Scientist: The target is an anti-sigma factor antagonist from Selenomonadaceae.

Target sequence: MEKLQISTNEMNGWHILSLSGSLDRMTSEETGKRGEELQQDIEKIAMDLSGLEYISSAGIRVLLKLAKKAKADGKKYAICGATGFVKEVLEDANMDVLVDMFDSTDQLS

Starting minibinder: QRQARYEREEAEEFRGATAEEVAVYIERLRRTDDQAEASALFIVLQDAVLELDDEEFDEARGRAMRIFRAYRRRARQ

Predicted starting complex, target first:
Amino acid sequence: MEKLQISTNEMNGWHILSLSGSLDRMTSEETGKRGEELQQDIEKIAMDLSGLEYISSAGIRVLLKLAKKAKADGKKYAICGATGFVKEVLEDANMDVLVDMFDSTDQLS
Amino acid sequence: QRQARYEREEAEEFRGATAEEVAVYIERLRRTDDQAEASALFIVLQDAVLELDDEEFDEARGRAMRIFRAYRRRARQ
């Protein structure tokens, strides 16, 4: 059974959704719902991927949908902390052209 | 500024895109020699593919991703 743990935190005006485990077809719907809920009534949202070990095409879709919604609402959106395989996948997807990316949430300002 | 103008023009054109319309713009991405146009097309396409079903999304996003990644490699040389 693939598992994803989702938690939230606030830092420097950013509302952070932290993912640990695998973001794939089985976990993408909940991640999308939690991300949309987190975006309500806030101005800056970040996805913290430092605990993420795997991401699939379905996971990429969720990240893009959340980014599109934030952009449509005039909000800031960032992806932080990707390492290893996940970082390589995001680089191959040219994610840096689409959204702000940081090595850690410490860089959020 | 030229990239931002392309992005506005392409976004207006892509609103409500179908798989067939997306494929036409993926071909434009493949053929362009203009860096600002390539970047703008890629960015707009990533929004447009979200309107497609899961299978169409996977295929179209993957094609756009691979084409643009190859473009960026050539541009860095």
């Amino acid at each position: 059974m693939e598992k994803l743990q989702i938690s939230t935190n606030e830092m420097n005006g950013w509302h952070i959704l932290s993912l640990s485990g695998s973001l794939d077809r089985m976990t993408s719907e909940e991640t999308g719902k939690r991300g949309e809920e987190l975006q309500q009534d806030i101005e800056k949202i970040a996805m913290d991927l430092s605990g993420l070990e795997y991401i699939s095409s379905a996971g990429i879709r969720v990240l893009l949908k959340l980014a599109k919604k934030a952009k449509a609402d005039g909000k800031k959106y960032a992806i932080c902390g990707a390492t290893g395989f996940v970082k390589e996948v995001l680089e191959d997807a040219n994610m840096d052209v689409l959204v702000d990316m940081f090595d850690s949430t410490d860089q959020l300002s | 500024q030229r990239q931002a103008r392309y992005e506005r023009e392409e976004a207006e054109e892509f609103r409500g895109a179908t798989a067939e319309e997306v494929a036409v713009y993926i071909e434009r991405l493949r053929r362009t020699d203009d860096q600002a146009e390539a970047s703008a097309l890629f960015i707009v396409l990533q929004d447009a593919v979200l309107e497609l079903d899961d299978e169409e999304f996977d295929e179209a996003r993957g094609r756009a991703m691979r084409i643009f990644r190859a473009y960026r490699r050539r541009a860095r040389q």

All structures and effects on binding here are computed, not measured.

With the starting design as the reference, what does Arg72Tyr do?

Colleague: It is predicted to weaken binding greatly. Arg72, on the binder's fourth helix, hydrogen-bonds to target Asn94 and forms a salt bridge with target Asp96. Tyrosine has no charge to sustain that bridge, which may be why the mutant cannot be placed reliably.

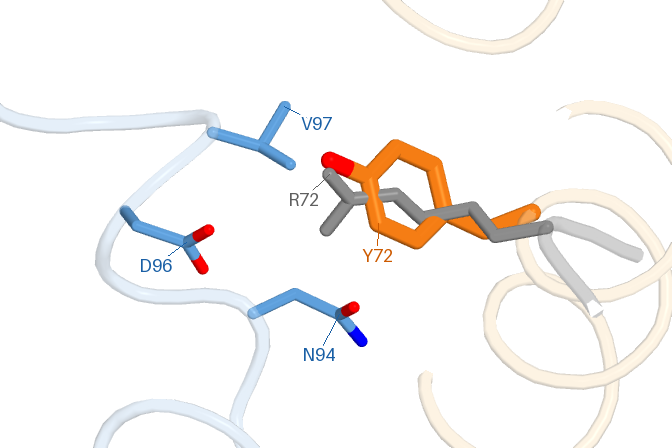
Arg72Tyr, with the old side chain gray, the new one orange, and target Asn94, Asp96 and Val97 blue. In every panel, a dashed line is a polar contact in that particular model; the text follows the consensus of the predictions, so the two can differ.

Scientist: What about Gln46Lys, on the third helix?

Colleague: It comes out far behind in the prediction. Glutamine rests against target Leu98, whereas the lysine mutant has no dependable docking position. A positive charge is probably costly beside that hydrophobic side chain.

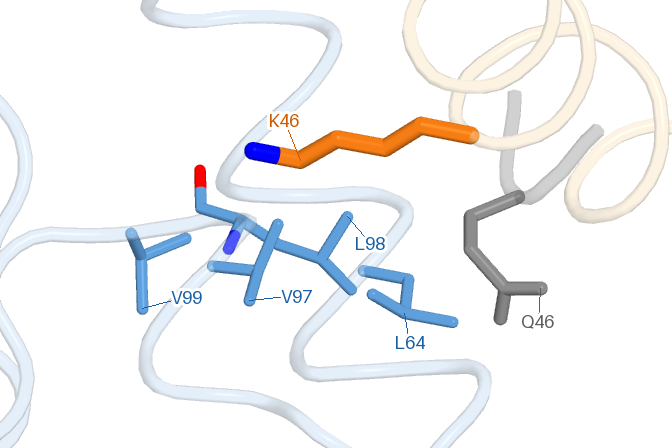
Gln46Lys overlaid on the reference pose, with target Leu64, Val97 and Leu98.

Scientist: And Leu50Asp, further along that helix?

Colleague: Predicted binding falls sharply. Leucine lies against target Leu64, Lys65 and Lys68, with a backbone hydrogen bond to target Arg61. With aspartate, the complex becomes uncertain. Despite the nearby lysines, this site seems to need nonpolar bulk, which suits their long carbon stems.

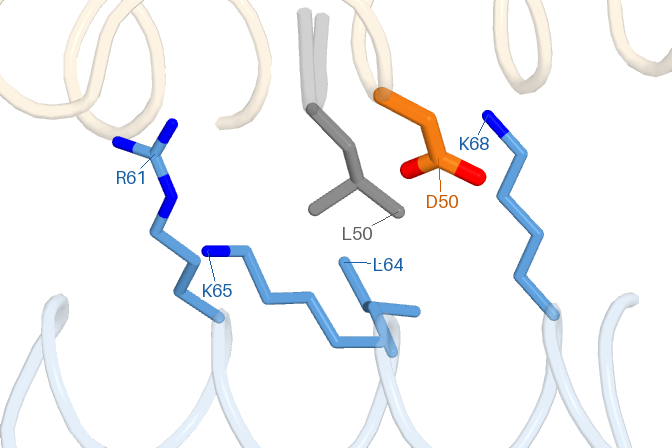
Leu50Asp overlaid on the reference pose, with target Arg61, Leu64, Lys65 and Lys68.

Scientist: How does Arg72Ser fare?

Colleague: It lands far behind the reference, with no convincing modelled complex. Serine can form hydrogen bonds, but it is neutral and probably too short to replace arginine's links to target Asn94 and Asp96.

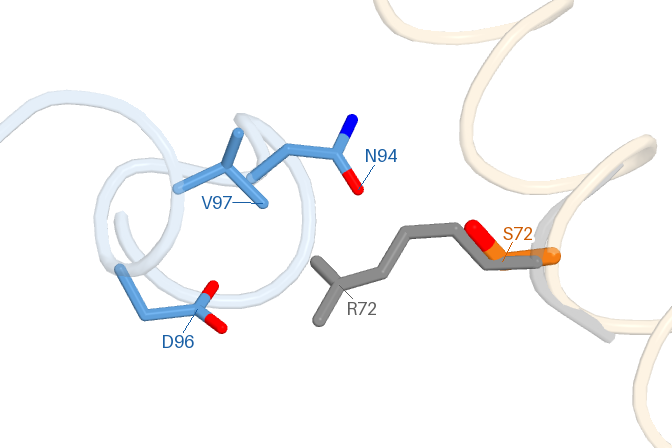
Arg72Ser overlaid on the reference pose, with target Asn94, Asp96 and Val97.

Scientist: Suppose Gln46Met, Phe57Tyr and Phe68Arg come together?

Colleague: They are predicted to weaken binding. Met46 keeps the contact with target Leu98. On the fourth helix, Tyr57 still meets target Arg61 and adds hydrogen bonds to the target backbone at Ser57 and Arg61. Arg68, however, only grazes target Asn94, where phenylalanine sits snugly. Binder Asp47 gains a salt bridge to target Lys68, but binder Ile43 and Leu50 lose packing. Those losses may outweigh the polar gains, though no single mutation can be blamed.

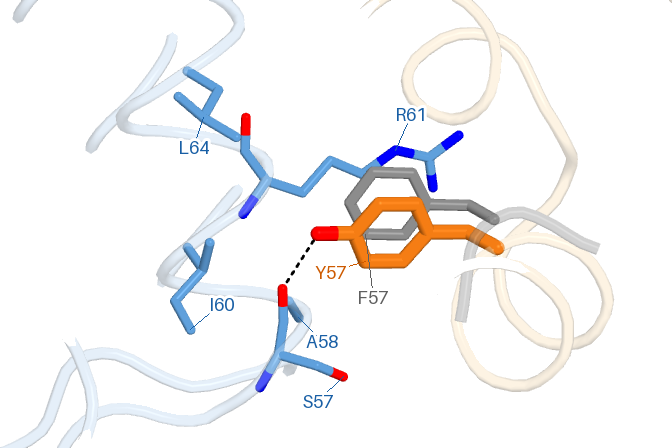
Phe57Tyr with target Ser57, Ile60, Arg61 and Leu64.

Scientist: What happens with Ile43Arg, on the third helix?

Colleague: Predicted binding is essentially unchanged, so the reference stays. Like isoleucine, arginine touches target Val97 and Leu98, and it adds a hydrogen bond to the Val97 backbone. Its carbon stem plausibly stands in for isoleucine.

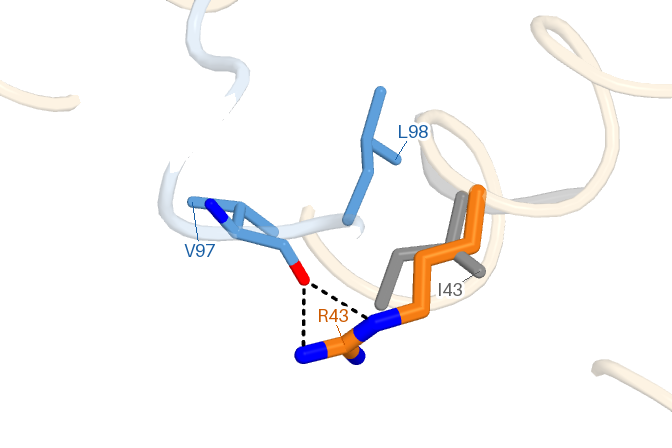
Ile43Arg with target Val97 and Leu98.

Scientist: And next door, Phe42Trp?

Colleague: That is predicted to weaken binding substantially. Tryptophan keeps phenylalanine's contacts with target Asn94 and Leu98 and also reaches Val97. But binder Ile43 loses target Leu98, and the backbone hydrogen bond between binder Met65 and target Asn94 disappears. The larger ring may crowd its neighbours.

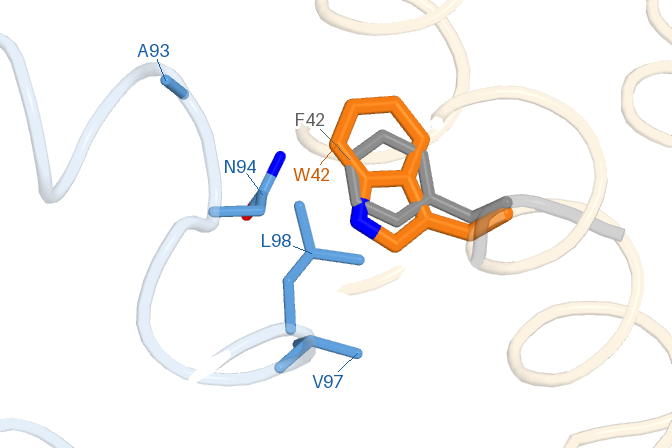
Phe42Trp with target Ala93, Asn94, Val97 and Leu98.

Scientist: What does Phe14Leu do, on the first helix?

Colleague: It comes out ahead in the prediction and becomes the reference. Neither side chain makes lasting contact with the target. The salt bridge to target Lys68 passes from binder Glu51 to Asp47, but that swap does not clearly explain the gain.

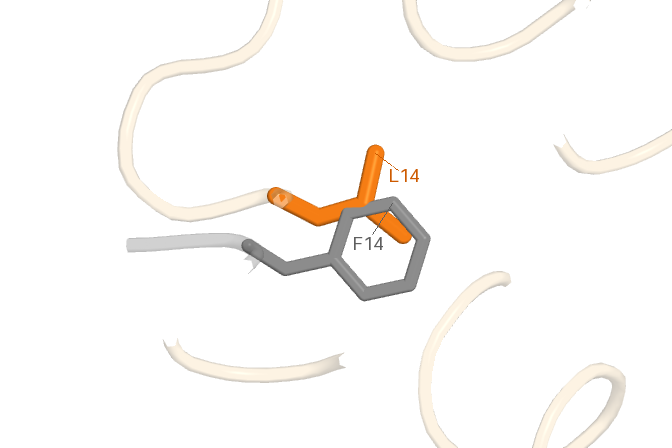
Phe14Leu, with no target residue near enough to draw.

Scientist: How about Asp54Glu, Phe57Tyr and Arg61Leu together, on the binder's fourth helix?

Colleague: The prediction puts this mutant far behind. In the reference, binder Asp54 pairs with the charge of target Arg61, binder Phe57 leans on that same arginine, and the binder's own Arg61 touches target Ile60. The mutant's placement is too uncertain to show which change matters.

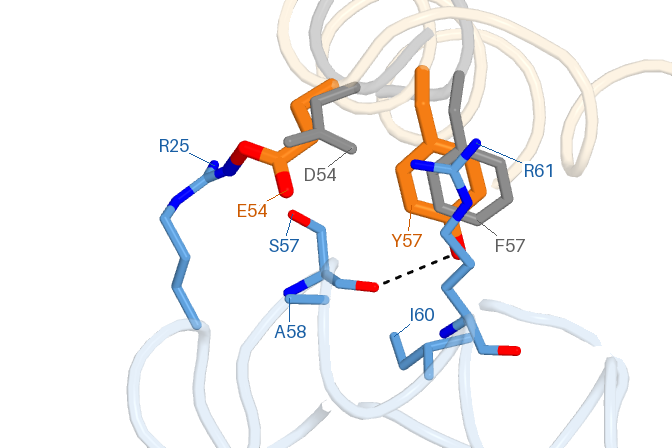
Phe57Tyr and Asp54Glu with target Arg25, Ser57, Ile60 and Arg61.

Scientist: And Phe68Thr?

Colleague: Binding is expected to be much weaker. The phenylalanine ring covers target Asn94 and Val97 in the reference, and with threonine no reliable arrangement emerges. A small polar side chain probably cannot cover that surface.

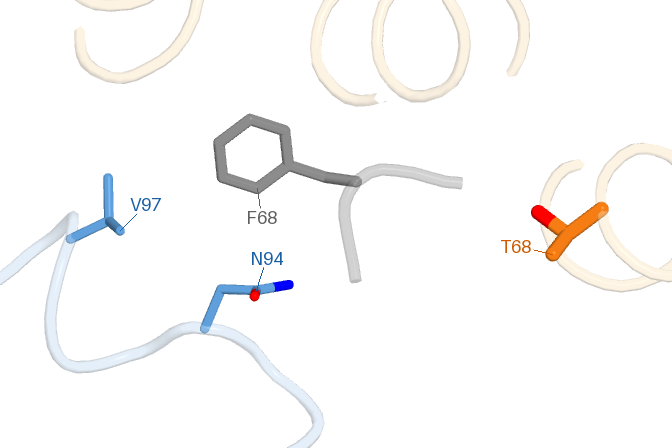
Phe68Thr overlaid on the reference pose, with target Asn94 and Val97.

Scientist: What about Gln46Met by itself?

Colleague: It is predicted to strengthen binding, and joins Phe14Leu in the reference. Both side chains contact target Leu98, but nonpolar methionine plausibly suits it better than glutamine or lysine. Binder Glu51 regains its bridge to target Lys68, and binder Asp58 and Arg61 settle against target Ser57, while some packing on target Ile60 and Asp92 is lost. This suggests the earlier triple containing Met46 suffers from its other mutations, although the background differs.

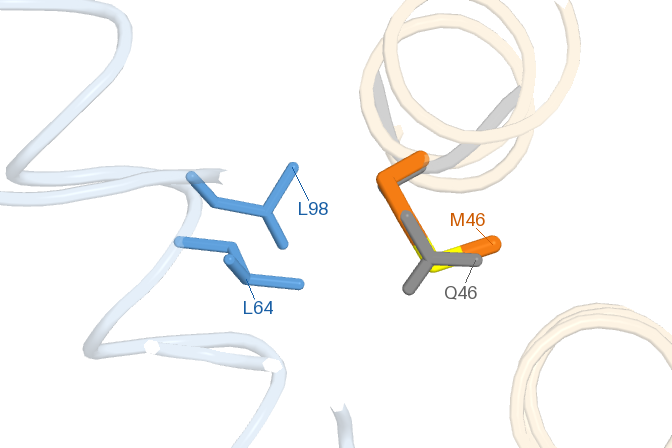
Gln46Met with target Leu64 and Leu98.

Scientist: What comes of combining Gln1Ser, Glu10Tyr and Arg69Ala?

Colleague: The combination comes out ahead in the prediction, and all three carry forward. Binder positions 1, at the chain's tip, and 10, on the first helix, have no consistent target contact before or after. On the fourth helix, Arg69's salt bridge to target Asp92 is lost, and alanine merely brushes target Asp92 and Asn94. That bridge appears dispensable, but the contacts neither explain the gain nor single out a mutation.

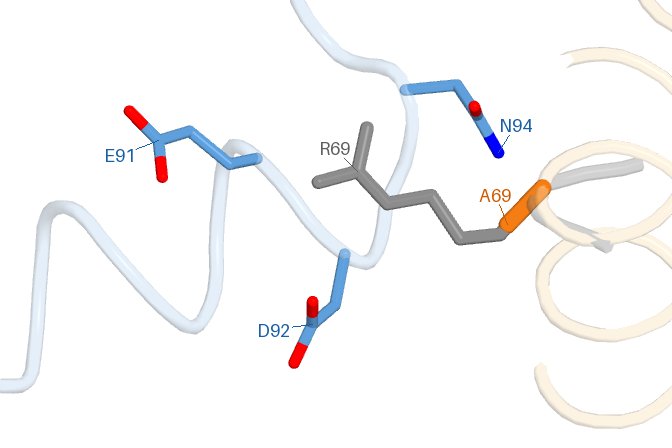
Arg69Ala with target Glu91, Asp92 and Asn94.

Scientist: How does Phe57Asp compare?

Colleague: Predicted binding drops steeply. The ring's contact with target Arg61 gives way to a poorly defined complex. Aspartate could in principle pair with arginine, but a broad surface to lie against seems more valuable here.

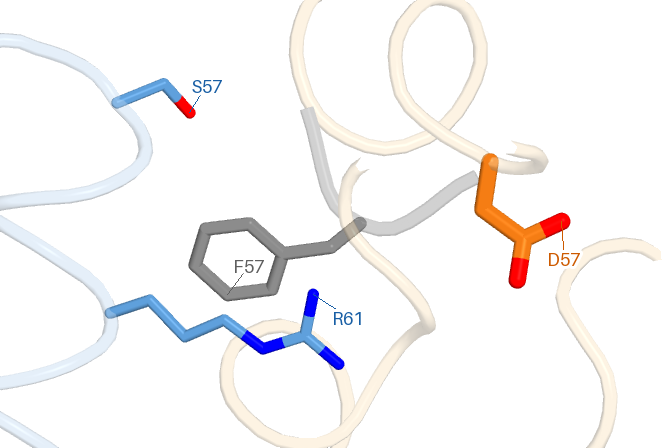
Phe57Asp overlaid on the reference pose, with target Ser57 and Arg61.

Scientist: And Asp54Tyr?

Colleague: It comes out about level in the prediction and is not kept. Aspartate forms salt bridges with target Arg25 and Arg61. Tyrosine instead lies against target Arg25, Ser57 and Ala58 and hydrogen-bonds to the Ala58 backbone, while binder Glu55 picks up a bridge to target Arg25. The new contacts may offset the lost ones.

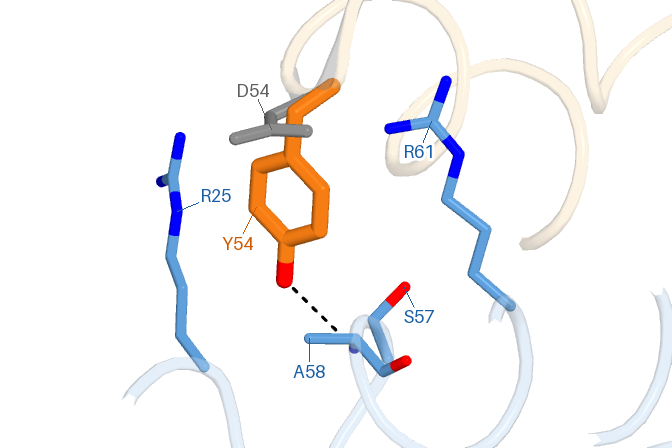
Asp54Tyr with target Arg25, Ser57, Ala58 and Arg61.

Scientist: What is the effect of Arg72Glu?

Colleague: It is predicted to weaken binding severely. The links to target Asn94 and Asp96 vanish, and glutamate pairs with target Lys71 as the binder shifts position. Binder Phe42 and Ile43 lose their hold on target Asn94, Val97 and Leu98, although binder Met65 and Phe68 now reach that leucine. Repulsion from target Asp96 may compound the loss of positive charge shared with the tyrosine and serine mutants.

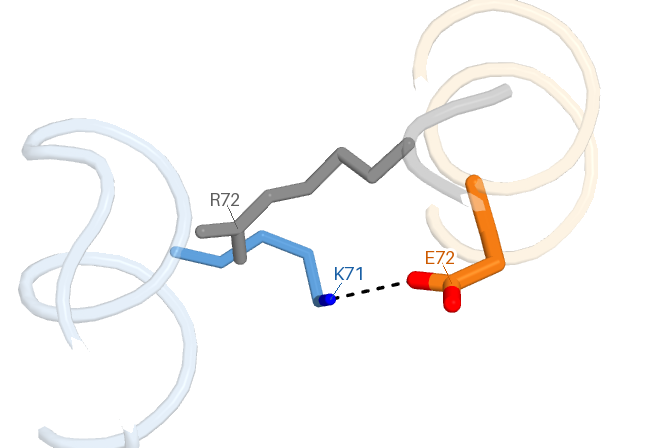
Arg72Glu with target Lys71, the reference binder overlaid on the mutant's pose.

Scientist: And Met65Leu, on the fourth helix?

Colleague: It comes out behind in the prediction. Leucine keeps the contact with target Ala93 but loses the backbone hydrogen bond to target Asn94. Binder Ile43 gains contact with target Leu98, while binder Asp58 and Arg61 loosen around target Ser57. Branched leucine may fit less easily than flexible methionine.

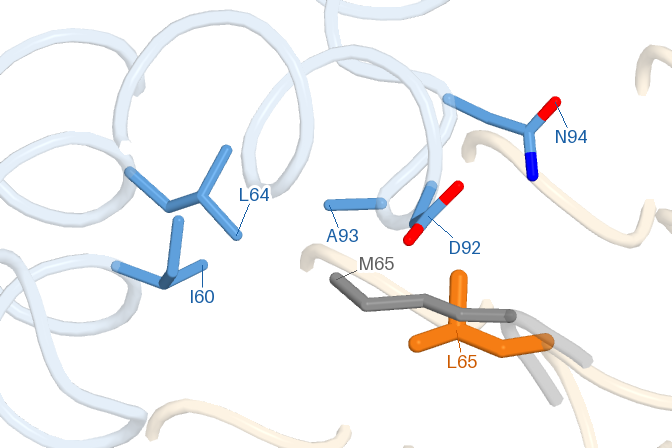
Met65Leu with target Ile60, Leu64, Ala93 and Asn94.

Scientist: Which design ranks best overall?

Colleague: The one carrying Gln1Ser, Glu10Tyr, Phe14Leu, Gln46Met and Arg69Ala. It comes out far ahead of the start in the prediction, with a confidently modelled interface.

Final sequence: SRQARYEREYAEELRGATAEEVAVYIERLRRTDDQAEASALFIVLMDAVLELDDEEFDEARGRAMRIFAAYRRRARQ

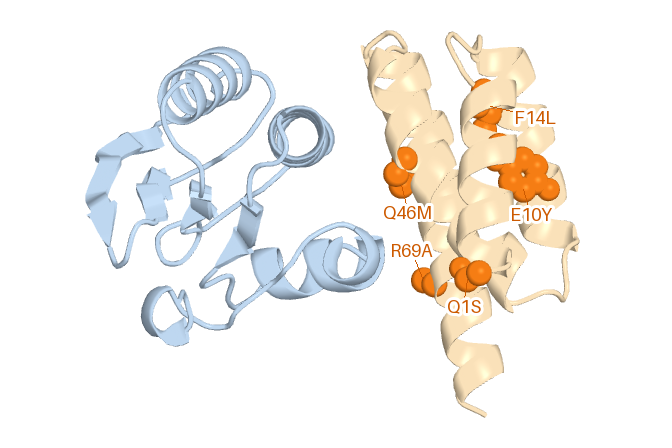
The final complex, with the target pale blue, the binder pale orange and side chains that differ from the start as orange spheres.

Scientist: So what does this target want from a binder?

Colleague: The predictions favor a largely nonpolar face on the binder's third and fourth helices. Binder Phe42, Met46, Met65 and Phe68 cover the target patch of Ala93, Asn94, Val97 and Leu98, while binder Leu50 and Phe57 lie along the target helix bearing Arg61, Leu64, Lys65 and Lys68. The clearest charge preference is for binder Arg72 opposite target Asp96. Binder Asp47 and Glu51 pair with target Lys68, though neither is varied here.

There is latitude at binder position 43, which accepts isoleucine or arginine, and at 54, which accepts aspartate or tyrosine. Away from the interface, leucine is favored over phenylalanine at 14. The predictions argue against replacing Arg72, putting lysine at 46 or aspartate at 50 or 57, enlarging Phe42 to tryptophan, shrinking Phe68 to threonine, or exchanging Met65 for leucine.